# Interface mutations in a minibinder against a cupin domain

The binder covers a largely helical surface of the Cupin 2 conserved barrel domain-containing protein from the Terrabacteria group. There, a helix near the target's C terminus presents both nonpolar and charged side chains beside a polar, acidic patch.

Target sequence: MKLYEQHLFDGIGYQKLFHYNAWRVAILNYIDELDCDNITHFQAHLNTDEAFVLLEGEAIIFFLNEDQSIEAVSLQKNVVLNVKKGVYHNHTLSKDAKLLIIENEDTCDENSPHYELSLEQRAFIIKHKVG

Starting binder, 90 residues: GPKTAAQTAETYEKNAILLSQLIKALPQAKERHPKAVAEYKRTGSPEAKKEAKLNKRRIKDFKYYIGVVGEHMLELMAEYERAKAREAAQ

A model of the two together, with the target as the first chain:
């Protein structure tokens, strides 16, 4: 009988750690695609909220408003930020950032459409380097 | 660690493309705005009013972001020179 499990991820980018029933837990570390200069799209998850906790470093989450303006929110360490289902978002991380993520286990590309950023939206993102 | 000269050059090229796209898009917004204003004055169309507001904002935003991206590219060029110097010292 296995009583517990422990998970560590110090690699690059996103890694699912485990799931239980409907939800999964993952770690997101820095990857070059999350540098402000490299963000070209947002994503919405149609079947899940997505909770973020900043564990280390710095991160900004960007949200697409209904009027297509972008709202930038700096994560606070150890504060849970819950992104609502269907909200287009992306994030930029400092090189030393580590995020805990909780979302539905069935979240995948097929239920997570992309929104391609306009020229002015991309330029807005470039202003928000962290780290 | 700090980015390499090659990585910084790649980032510079991406920003040069974005800057070129902003510069090309600005006159398009300047052309579309008065057309949308005239259509709204003629018809009262909510769609024309929305188009007029959008292009008015785009003219302002594109001018501003041309400056932002331009300044970012100057910073990238300076970092490129620093990265080259570090690599030459190794």
């Amino acid at each position: 009988m296995k009583l517990y499990e422990q998970h560590l991820f110090d690699g690059i980018g996103y890694q699912k750690l485990f799931h239980y029933n409907a939800w999964r837990v993952a770690i997101l570390n820095y990857i070059d695609e999350l540098d402000c200069d490299n963000i070209t799209h947002f994503q919405a998850h149609l079947n899940t909220d997505e909770a973020f906790v900043l564990l280390e470093g710095e991160a900004i989450i960007f949200f697409l408003n209904e009027d297509q303006s972008i709202e930038a929110v700096s994560l606070q360490k150890n504060v849970v930020l819950n992104v609502k289902k269907g909200v287009y978002h992306n994030h930029t991380l400092s090189k030393d950032a580590k995020l805990l993520i909780i979302e539905n286990e069935d979240t995948c590309d097929e239920n997570s459409p992309h929104y391609e950023l306009s020229l002015e939206q991309r330029a807005f993102i470039i202003k928000h380097k962290v780290g | 660690g700090p980015k390499t000269a090659a990585q910084t050059a790649e980032t510079y090229e991406k920003n040069a493309i974005l800057l070129s796209q902003l510069i090309k898009a600005l006159p398009q917004a300047k052309e579309r705005h008065p057309k949308a204003v005239a259509e709204y004055k003629r018809t009262g169309s909510p769609e024309a009013k929305k188009e007029a507001k959008l292009n008015k904002r785009r003219i302002k935003d594109f001018k501003y972001y041309i400056g932002v991206v331009g300044e970012h590219m100057l910073e990238l060029m300076a970092e490129y020179e620093r990265a080259k110097a570090r690599e030459a010292a190794q």

Binder helices 1 and 2 both contact the target helix spanning Leu119 to Lys127 and the patch around target Asp37. All structures are computed, and every change in binding is a model's assessment of the interface rather than a measurement. Each mutant is made from, and compared with, the best binder so far, called the parent.

## Leucine 18 to alanine

Leu18, in binder helix 1, rests against target Leu119. The complex bearing alanine here is predicted to be far looser than the parent's. The mutant cannot be placed reliably on the target. Alanine's lone methyl group probably falls short of the nonpolar surface that leucine covers.

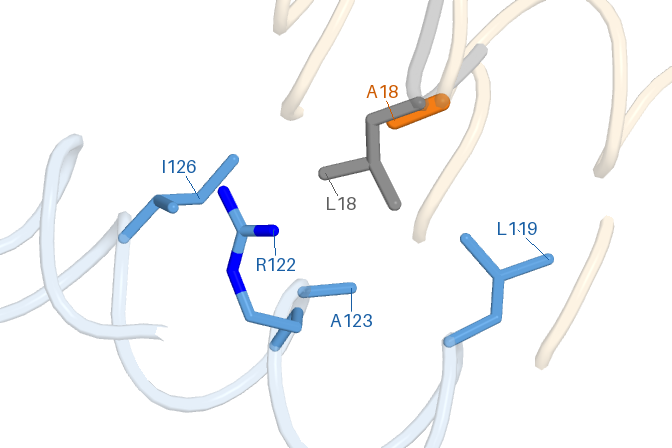
Leucine 18 to alanine, with the old side chain in gray, the new one in orange, and target Leu119, Arg122, Ala123 and Ile126 in blue. The close-ups each come from a single predicted structure, whose polar contacts are dashed; a bond that most other predictions lack is treated as absent in the text.

## Tyrosine 65 to methionine

Tyr65, in binder helix 2, lies across target Glu120, Ala123 and Phe124. Predicted binding with methionine is much worse than the parent's. No dependable binding mode emerges, suggesting that in this parent a flexible chain substitutes poorly for the broad ring.

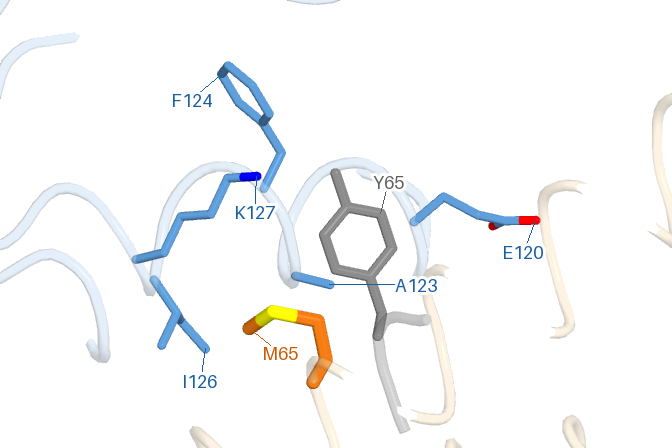
Tyrosine 65 to methionine, with target Glu120, Ala123, Phe124, Ile126 and Lys127.

## Lysine 3 to tyrosine, arginine 58 to asparagine and aspartate 61 to lysine

Binder Lys3 and Arg58 form salt bridges with target Asp35 and Glu120, respectively, while binder Asp61 grazes that glutamate. Once these mutations are introduced, the modelled interaction weakens sharply. The binder's position becomes uncertain. Losing the charge pairs is a plausible cause, although no mutation is isolated.

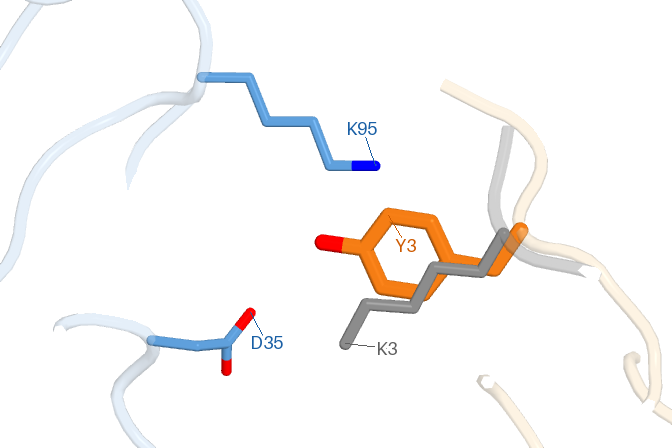
Lysine 3 to tyrosine, overlaid on the parent's pose, with target Asp35 and Lys95.

## Histidine 72 to leucine

His72, in binder helix 2, hydrogen-bonds to target Asp37 and contacts target Ile126. The prediction flags the leucine mutant as probably far looser than the parent. It yields no well-defined complex. Leucine could suit the isoleucine, but presumably deprives the aspartate of a polar partner.

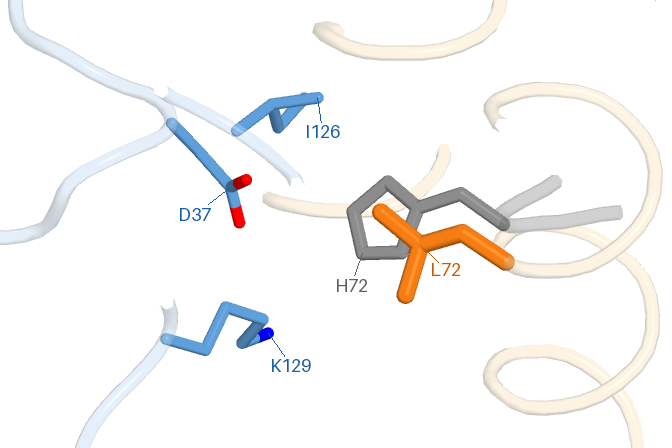
Histidine 72 to leucine, with target Asp37, Ile126 and Lys129.

## Leucine 22 to methionine

Leu22, in binder helix 1, touches target Leu119. The complex bearing methionine here is predicted to be far tighter, and this mutant becomes the parent.

Met22 keeps that contact and also reaches target Ala123. Elsewhere, binder Arg57 gains a hydrogen bond to the backbone of target Asp67, while binder Asp61 and Phe62 settle against target Glu120 and Leu119, respectively. The longer, unbranched chain may fit this nonpolar patch better and help seat both helices.

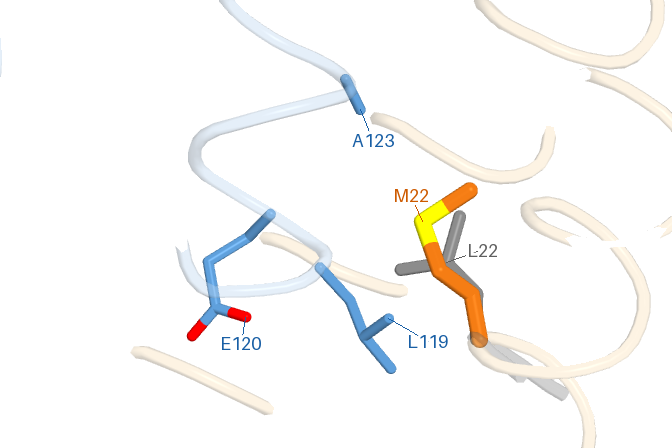
Leucine 22 to methionine, with target Leu119, Glu120 and Ala123.

## Asparagine 15 to aspartate, leucine 18 to alanine and arginine 58 to lysine

In the binder, Asn15 hydrogen-bonds to target Asp37, Leu18 contacts target Leu119 and Arg122, and Arg58 pairs with target Glu120. Computed binding after these mutations is far worse than the parent's. No trustworthy placement results. Ala18, already unfavorable alone, may be enough, and Asp15 could add repulsion from the target aspartate.

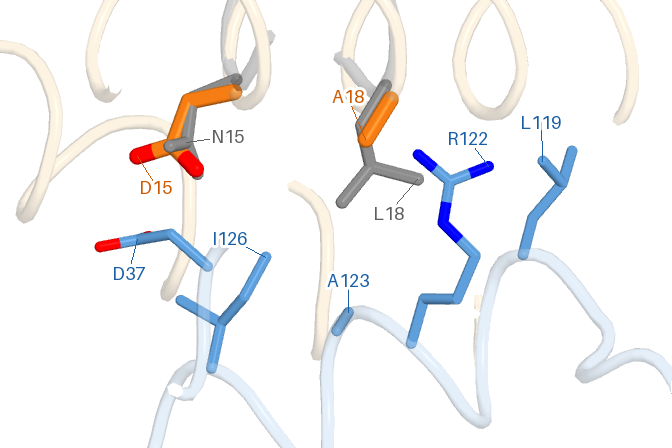
Leucine 18 to alanine and asparagine 15 to aspartate, overlaid on the parent's pose near target Asp37, Leu119 and Arg122.

## Leucine 18 to isoleucine, arginine 58 to methionine and valine 68 to threonine

Binder Leu18 meets target Leu119 and Arg122, Arg58 bridges to target Glu120, and Val68 leans on target Lys127. With these mutations in place, the predicted interaction weakens greatly. The complex is poorly defined. Methionine cannot form the salt bridge, but isoleucine's branching or threonine's polarity could also contribute.

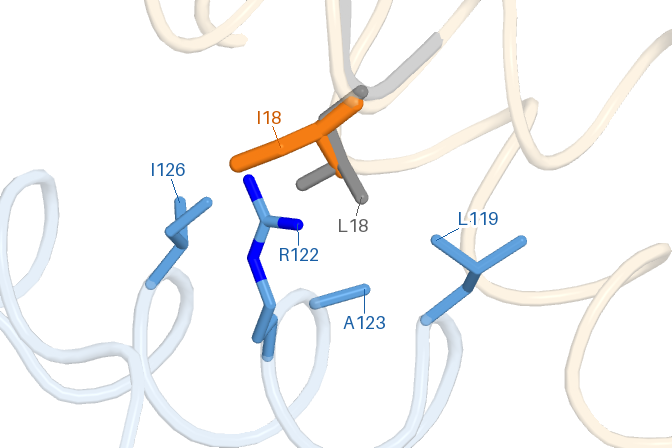
Leucine 18 to isoleucine, overlaid on the parent's pose, with target Leu119, Arg122, Ala123 and Ile126.

## Tyrosine 65 to glycine

Binder Tyr65 still covers target Glu120, Ala123 and Phe124. The glycine mutant is flagged in the prediction as much looser than the parent. The binder adopts a different pose, in which Gly65 only brushes target Ile126. The ring apparently helps orient this particular parent.

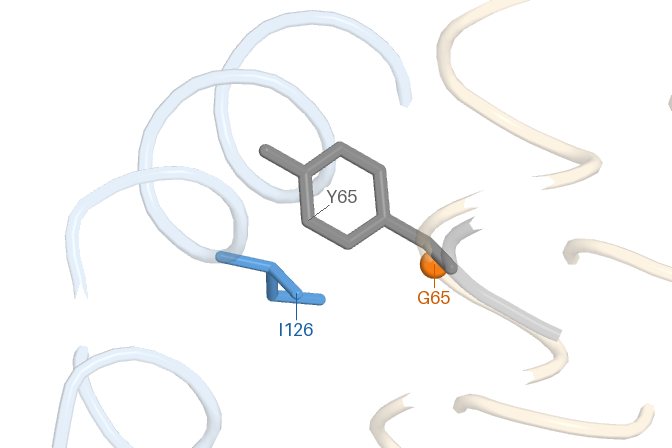
Tyrosine 65 to glycine, with the parent overlaid on the new pose near target Ile126.

## Glycine 1 to tyrosine, aspartate 61 to leucine and histidine 72 to glutamate

Binder Gly1 makes a backbone hydrogen bond to target Lys95, Asp61 sits against the like-charged target Glu120, and His72 engages target Asp37 and Ile126. The mutant complex is expected to be far looser than the parent's. Its geometry is unresolved. Repulsion between binder Glu72 and target Asp37 may outweigh any relief from neutralizing position 61.

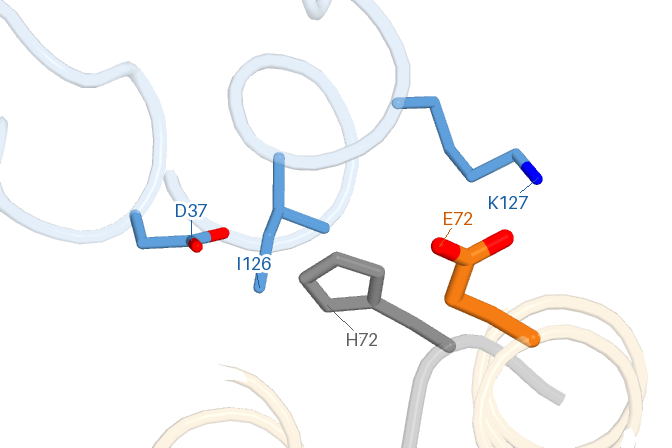
Histidine 72 to glutamate, with target Asp37, Ile126 and Lys127.

## Glutamine 21 to glycine, tyrosine 64 to glutamate and tyrosine 65 to glycine

Binder Gln21 touches target Leu119, Tyr64 hydrogen-bonds to target Lys127, and Tyr65 spans target Glu120, Ala123 and Phe124. Modelled binding after these mutations is much worse than the parent's. The binder finds no convincing position. Lost packing and the low helix propensity of glycine are both possible causes.

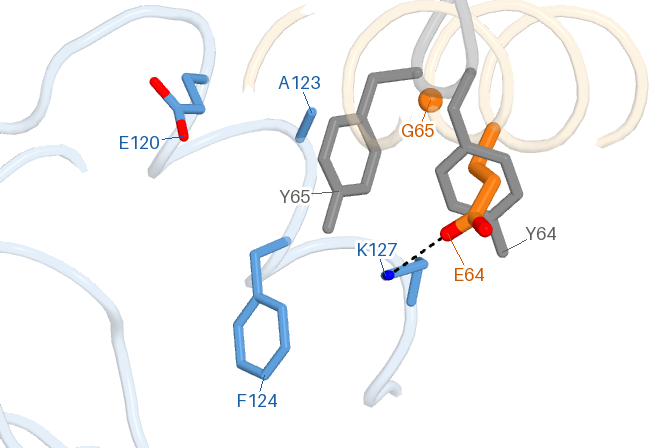
Tyrosine 65 to glycine and tyrosine 64 to glutamate, with target Glu120, Ala123, Phe124 and Lys127.

## Phenylalanine 62 to leucine

Phe62, in binder helix 2, presses against target Leu119 and Glu120. Once leucine is introduced, the predicted interaction strengthens, and the mutation joins Met22 in the parent.

Leu62 only skims target Glu120, and binder Met22 loses contact with target Ala123. However, like charges also separate: binder Lys3 from target Lys129, and binder Asp61 from target Glu120. The smaller side chain may allow a seating with less crowding and repulsion.

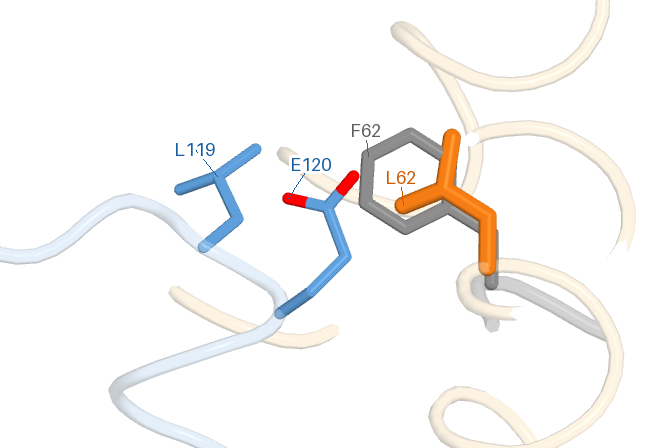
Phenylalanine 62 to leucine, with target Leu119 and Glu120.

## Threonine 8 to isoleucine, tyrosine 65 to glycine and histidine 72 to arginine

Binder Thr8 has no persistent target contact, Tyr65 covers target Glu120, Ala123 and Phe124, and His72 meets target Asp37 and Ile126. The prediction marks this mutant as probably tighter than the parent, and all three mutations are carried forward.

Arg72 forms a salt bridge with target Asp37 and lies along target Ile126 and Lys129, despite the lysine's like charge. Ile8 also lacks a lasting contact, and Gly65 scarcely reaches target Ala123. Binder Met22 regains that alanine, and binder Tyr64 rests on target Lys127. The salt bridge, or the earlier change to Leu62, may make the ring dispensable, but no single mutation can be credited.

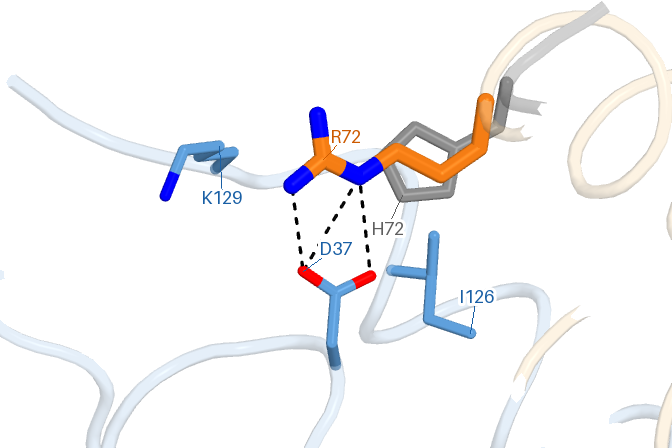
Histidine 72 to arginine, with target Asp37, Ile126 and Lys129.

## Threonine 11 to valine, arginine 57 to methionine and arginine 58 to valine

Binder Thr11 touches target Asp37, while binder Arg57 and Arg58 form salt bridges with target Asp67 and Glu120, respectively. The complex bearing these mutations is computed to be far looser than the parent's. No reliable arrangement is found, plausibly because nonpolar side chains now face acidic residues.

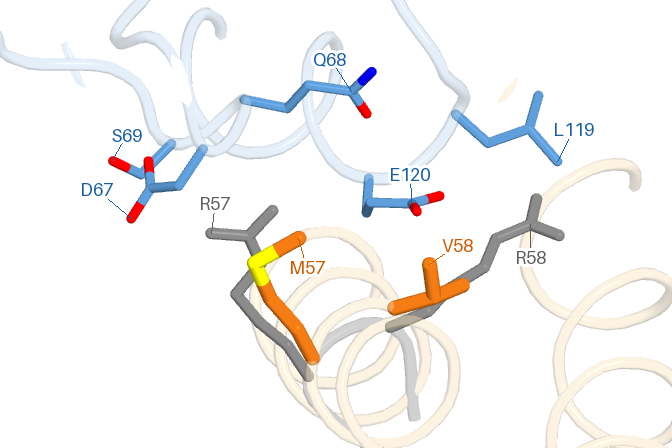
Arginine 57 to methionine and arginine 58 to valine, overlaid on the parent's pose near target Asp67 and Glu120.

## Leucine 62 to tyrosine

In the current parent, Leu62 rests against target Glu120. Predicted binding with tyrosine is far worse than the parent's.

Tyr62 contacts target Leu119, Glu120 and Ala123, and the binder shifts. Binder Asp61 and Arg72 gain salt bridges with target Lys127 and Asp35, but binder Gly1, Lys3 and Thr11 lose their respective interactions with target Lys95, Asp35 and Asp37. The ring may lever the binder's N-terminal region away.

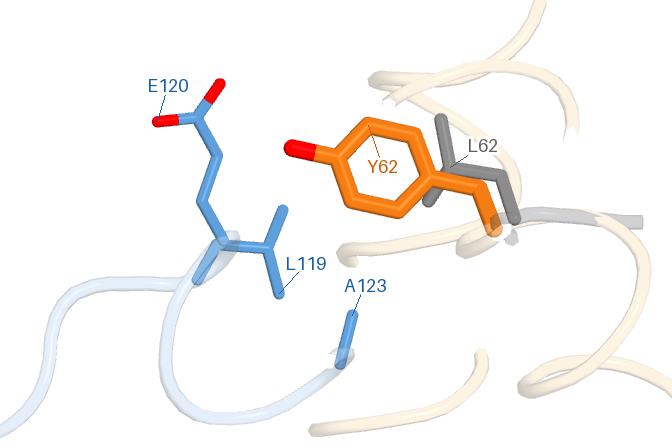
Leucine 62 to tyrosine, with the parent overlaid on the new pose near target Leu119, Glu120 and Ala123.

## Leucine 62 to phenylalanine

This mutation restores the starting residue where binder Leu62 meets target Glu120. Once it is introduced, the modelled interaction weakens greatly. Phe62 touches the same target residues as tyrosine, the pose again shifts, and the same N-terminal interactions disappear. This points to aromatic bulk, more than tyrosine's hydroxyl, as the likely problem.

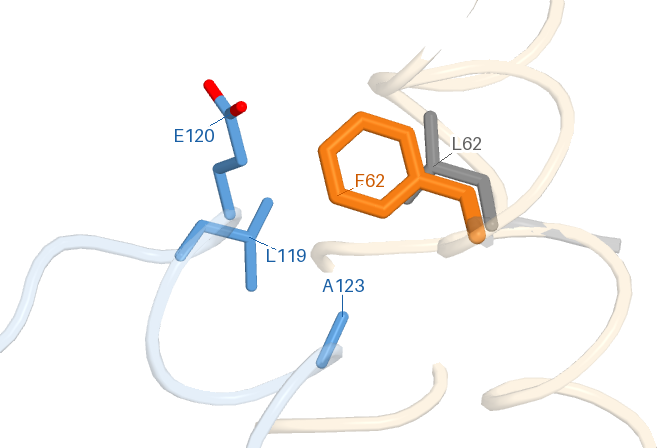
Leucine 62 to phenylalanine, with the parent overlaid on the new pose near target Leu119, Glu120 and Ala123.

## Valine 69 to leucine

Val69, in binder helix 2, sits against target Ala123. The prediction flags the leucine mutant as probably much looser than the parent. Its placement is uncertain. Helices can approach closely over an alanine, so there may be no room for a longer side chain.

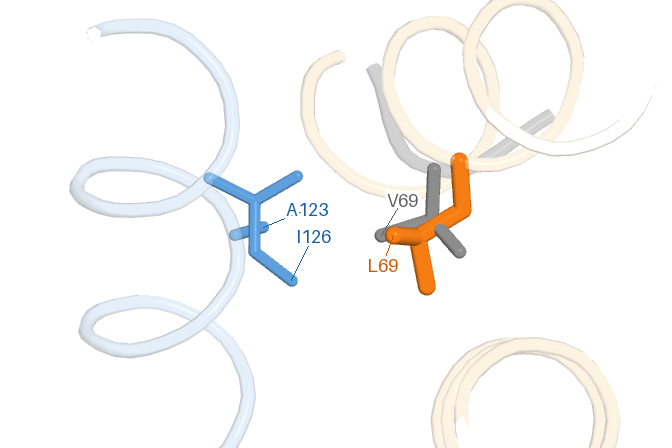
Valine 69 to leucine, with target Ala123 and Ile126.

## Asparagine 15 to tryptophan

Asn15, in binder helix 1, hydrogen-bonds to target Asp37. The complex bearing tryptophan is predicted to be far looser than the parent's. No clear binding mode remains. The bulky indole probably crowds the site and cannot reproduce the small amide's hydrogen bond.

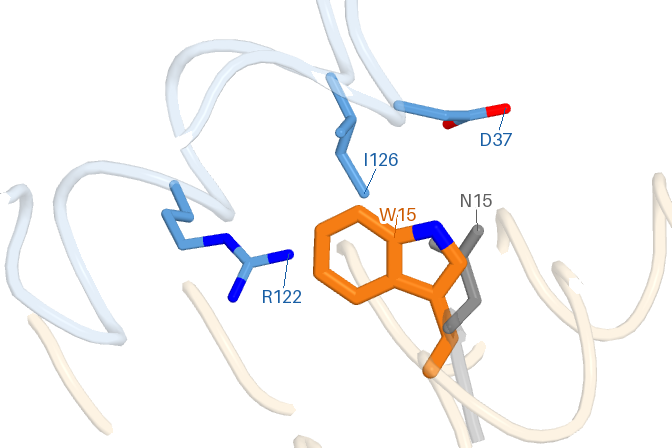
Asparagine 15 to tryptophan, with target Asp37, Arg122 and Ile126.

## The final design and the target's preferences

The best design combines threonine 8 to isoleucine, leucine 22 to methionine, phenylalanine 62 to leucine, tyrosine 65 to glycine and histidine 72 to arginine. Its interface is modelled with confidence, and its predicted binding is far better than the starting binder's.

Final sequence: GPKTAAQIAETYEKNAILLSQMIKALPQAKERHPKAVAEYKRTGSPEAKKEAKLNKRRIKDLKYGIGVVGERMLELMAEYERAKAREAAQ

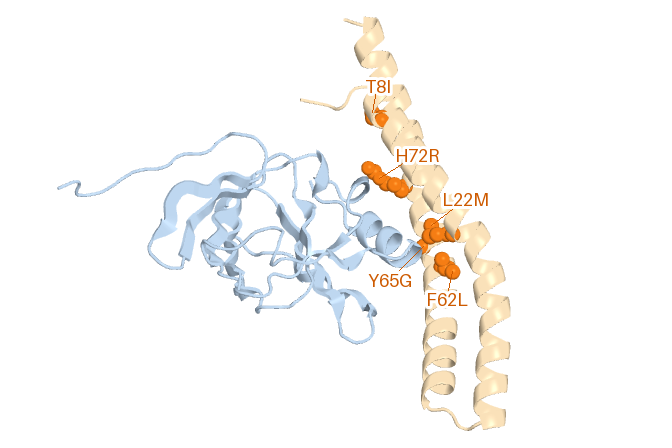
The final complex, with the target in pale blue, the binder in pale orange and side chains that differ from the start as orange spheres.

The predictions favor closely fitted nonpolar side chains over target Leu119 and Ala123: leucine at binder position 18, methionine at 22 and the compact valine at 69, with leucine nearby at 62. Around this core, they favor hydrogen-bond donors and positive charges facing the target's acids. Binder Asn15 and Arg72 meet target Asp37, while binder Lys3, Arg57 and Arg58 pair with target Asp35, Asp67 and Glu120, although support for the salt bridges comes only from combined mutations.

The predictions disfavor shrinking binder position 18 to alanine, enlarging 69 to leucine, placing an aromatic ring at 62 or tryptophan at 15, and giving the target's acids nonpolar or acidic partners in place of donors and cations. Removing binder Tyr65 is tolerated only in the design that also carries Ile8, Leu62 and Arg72, so it should not be copied in isolation.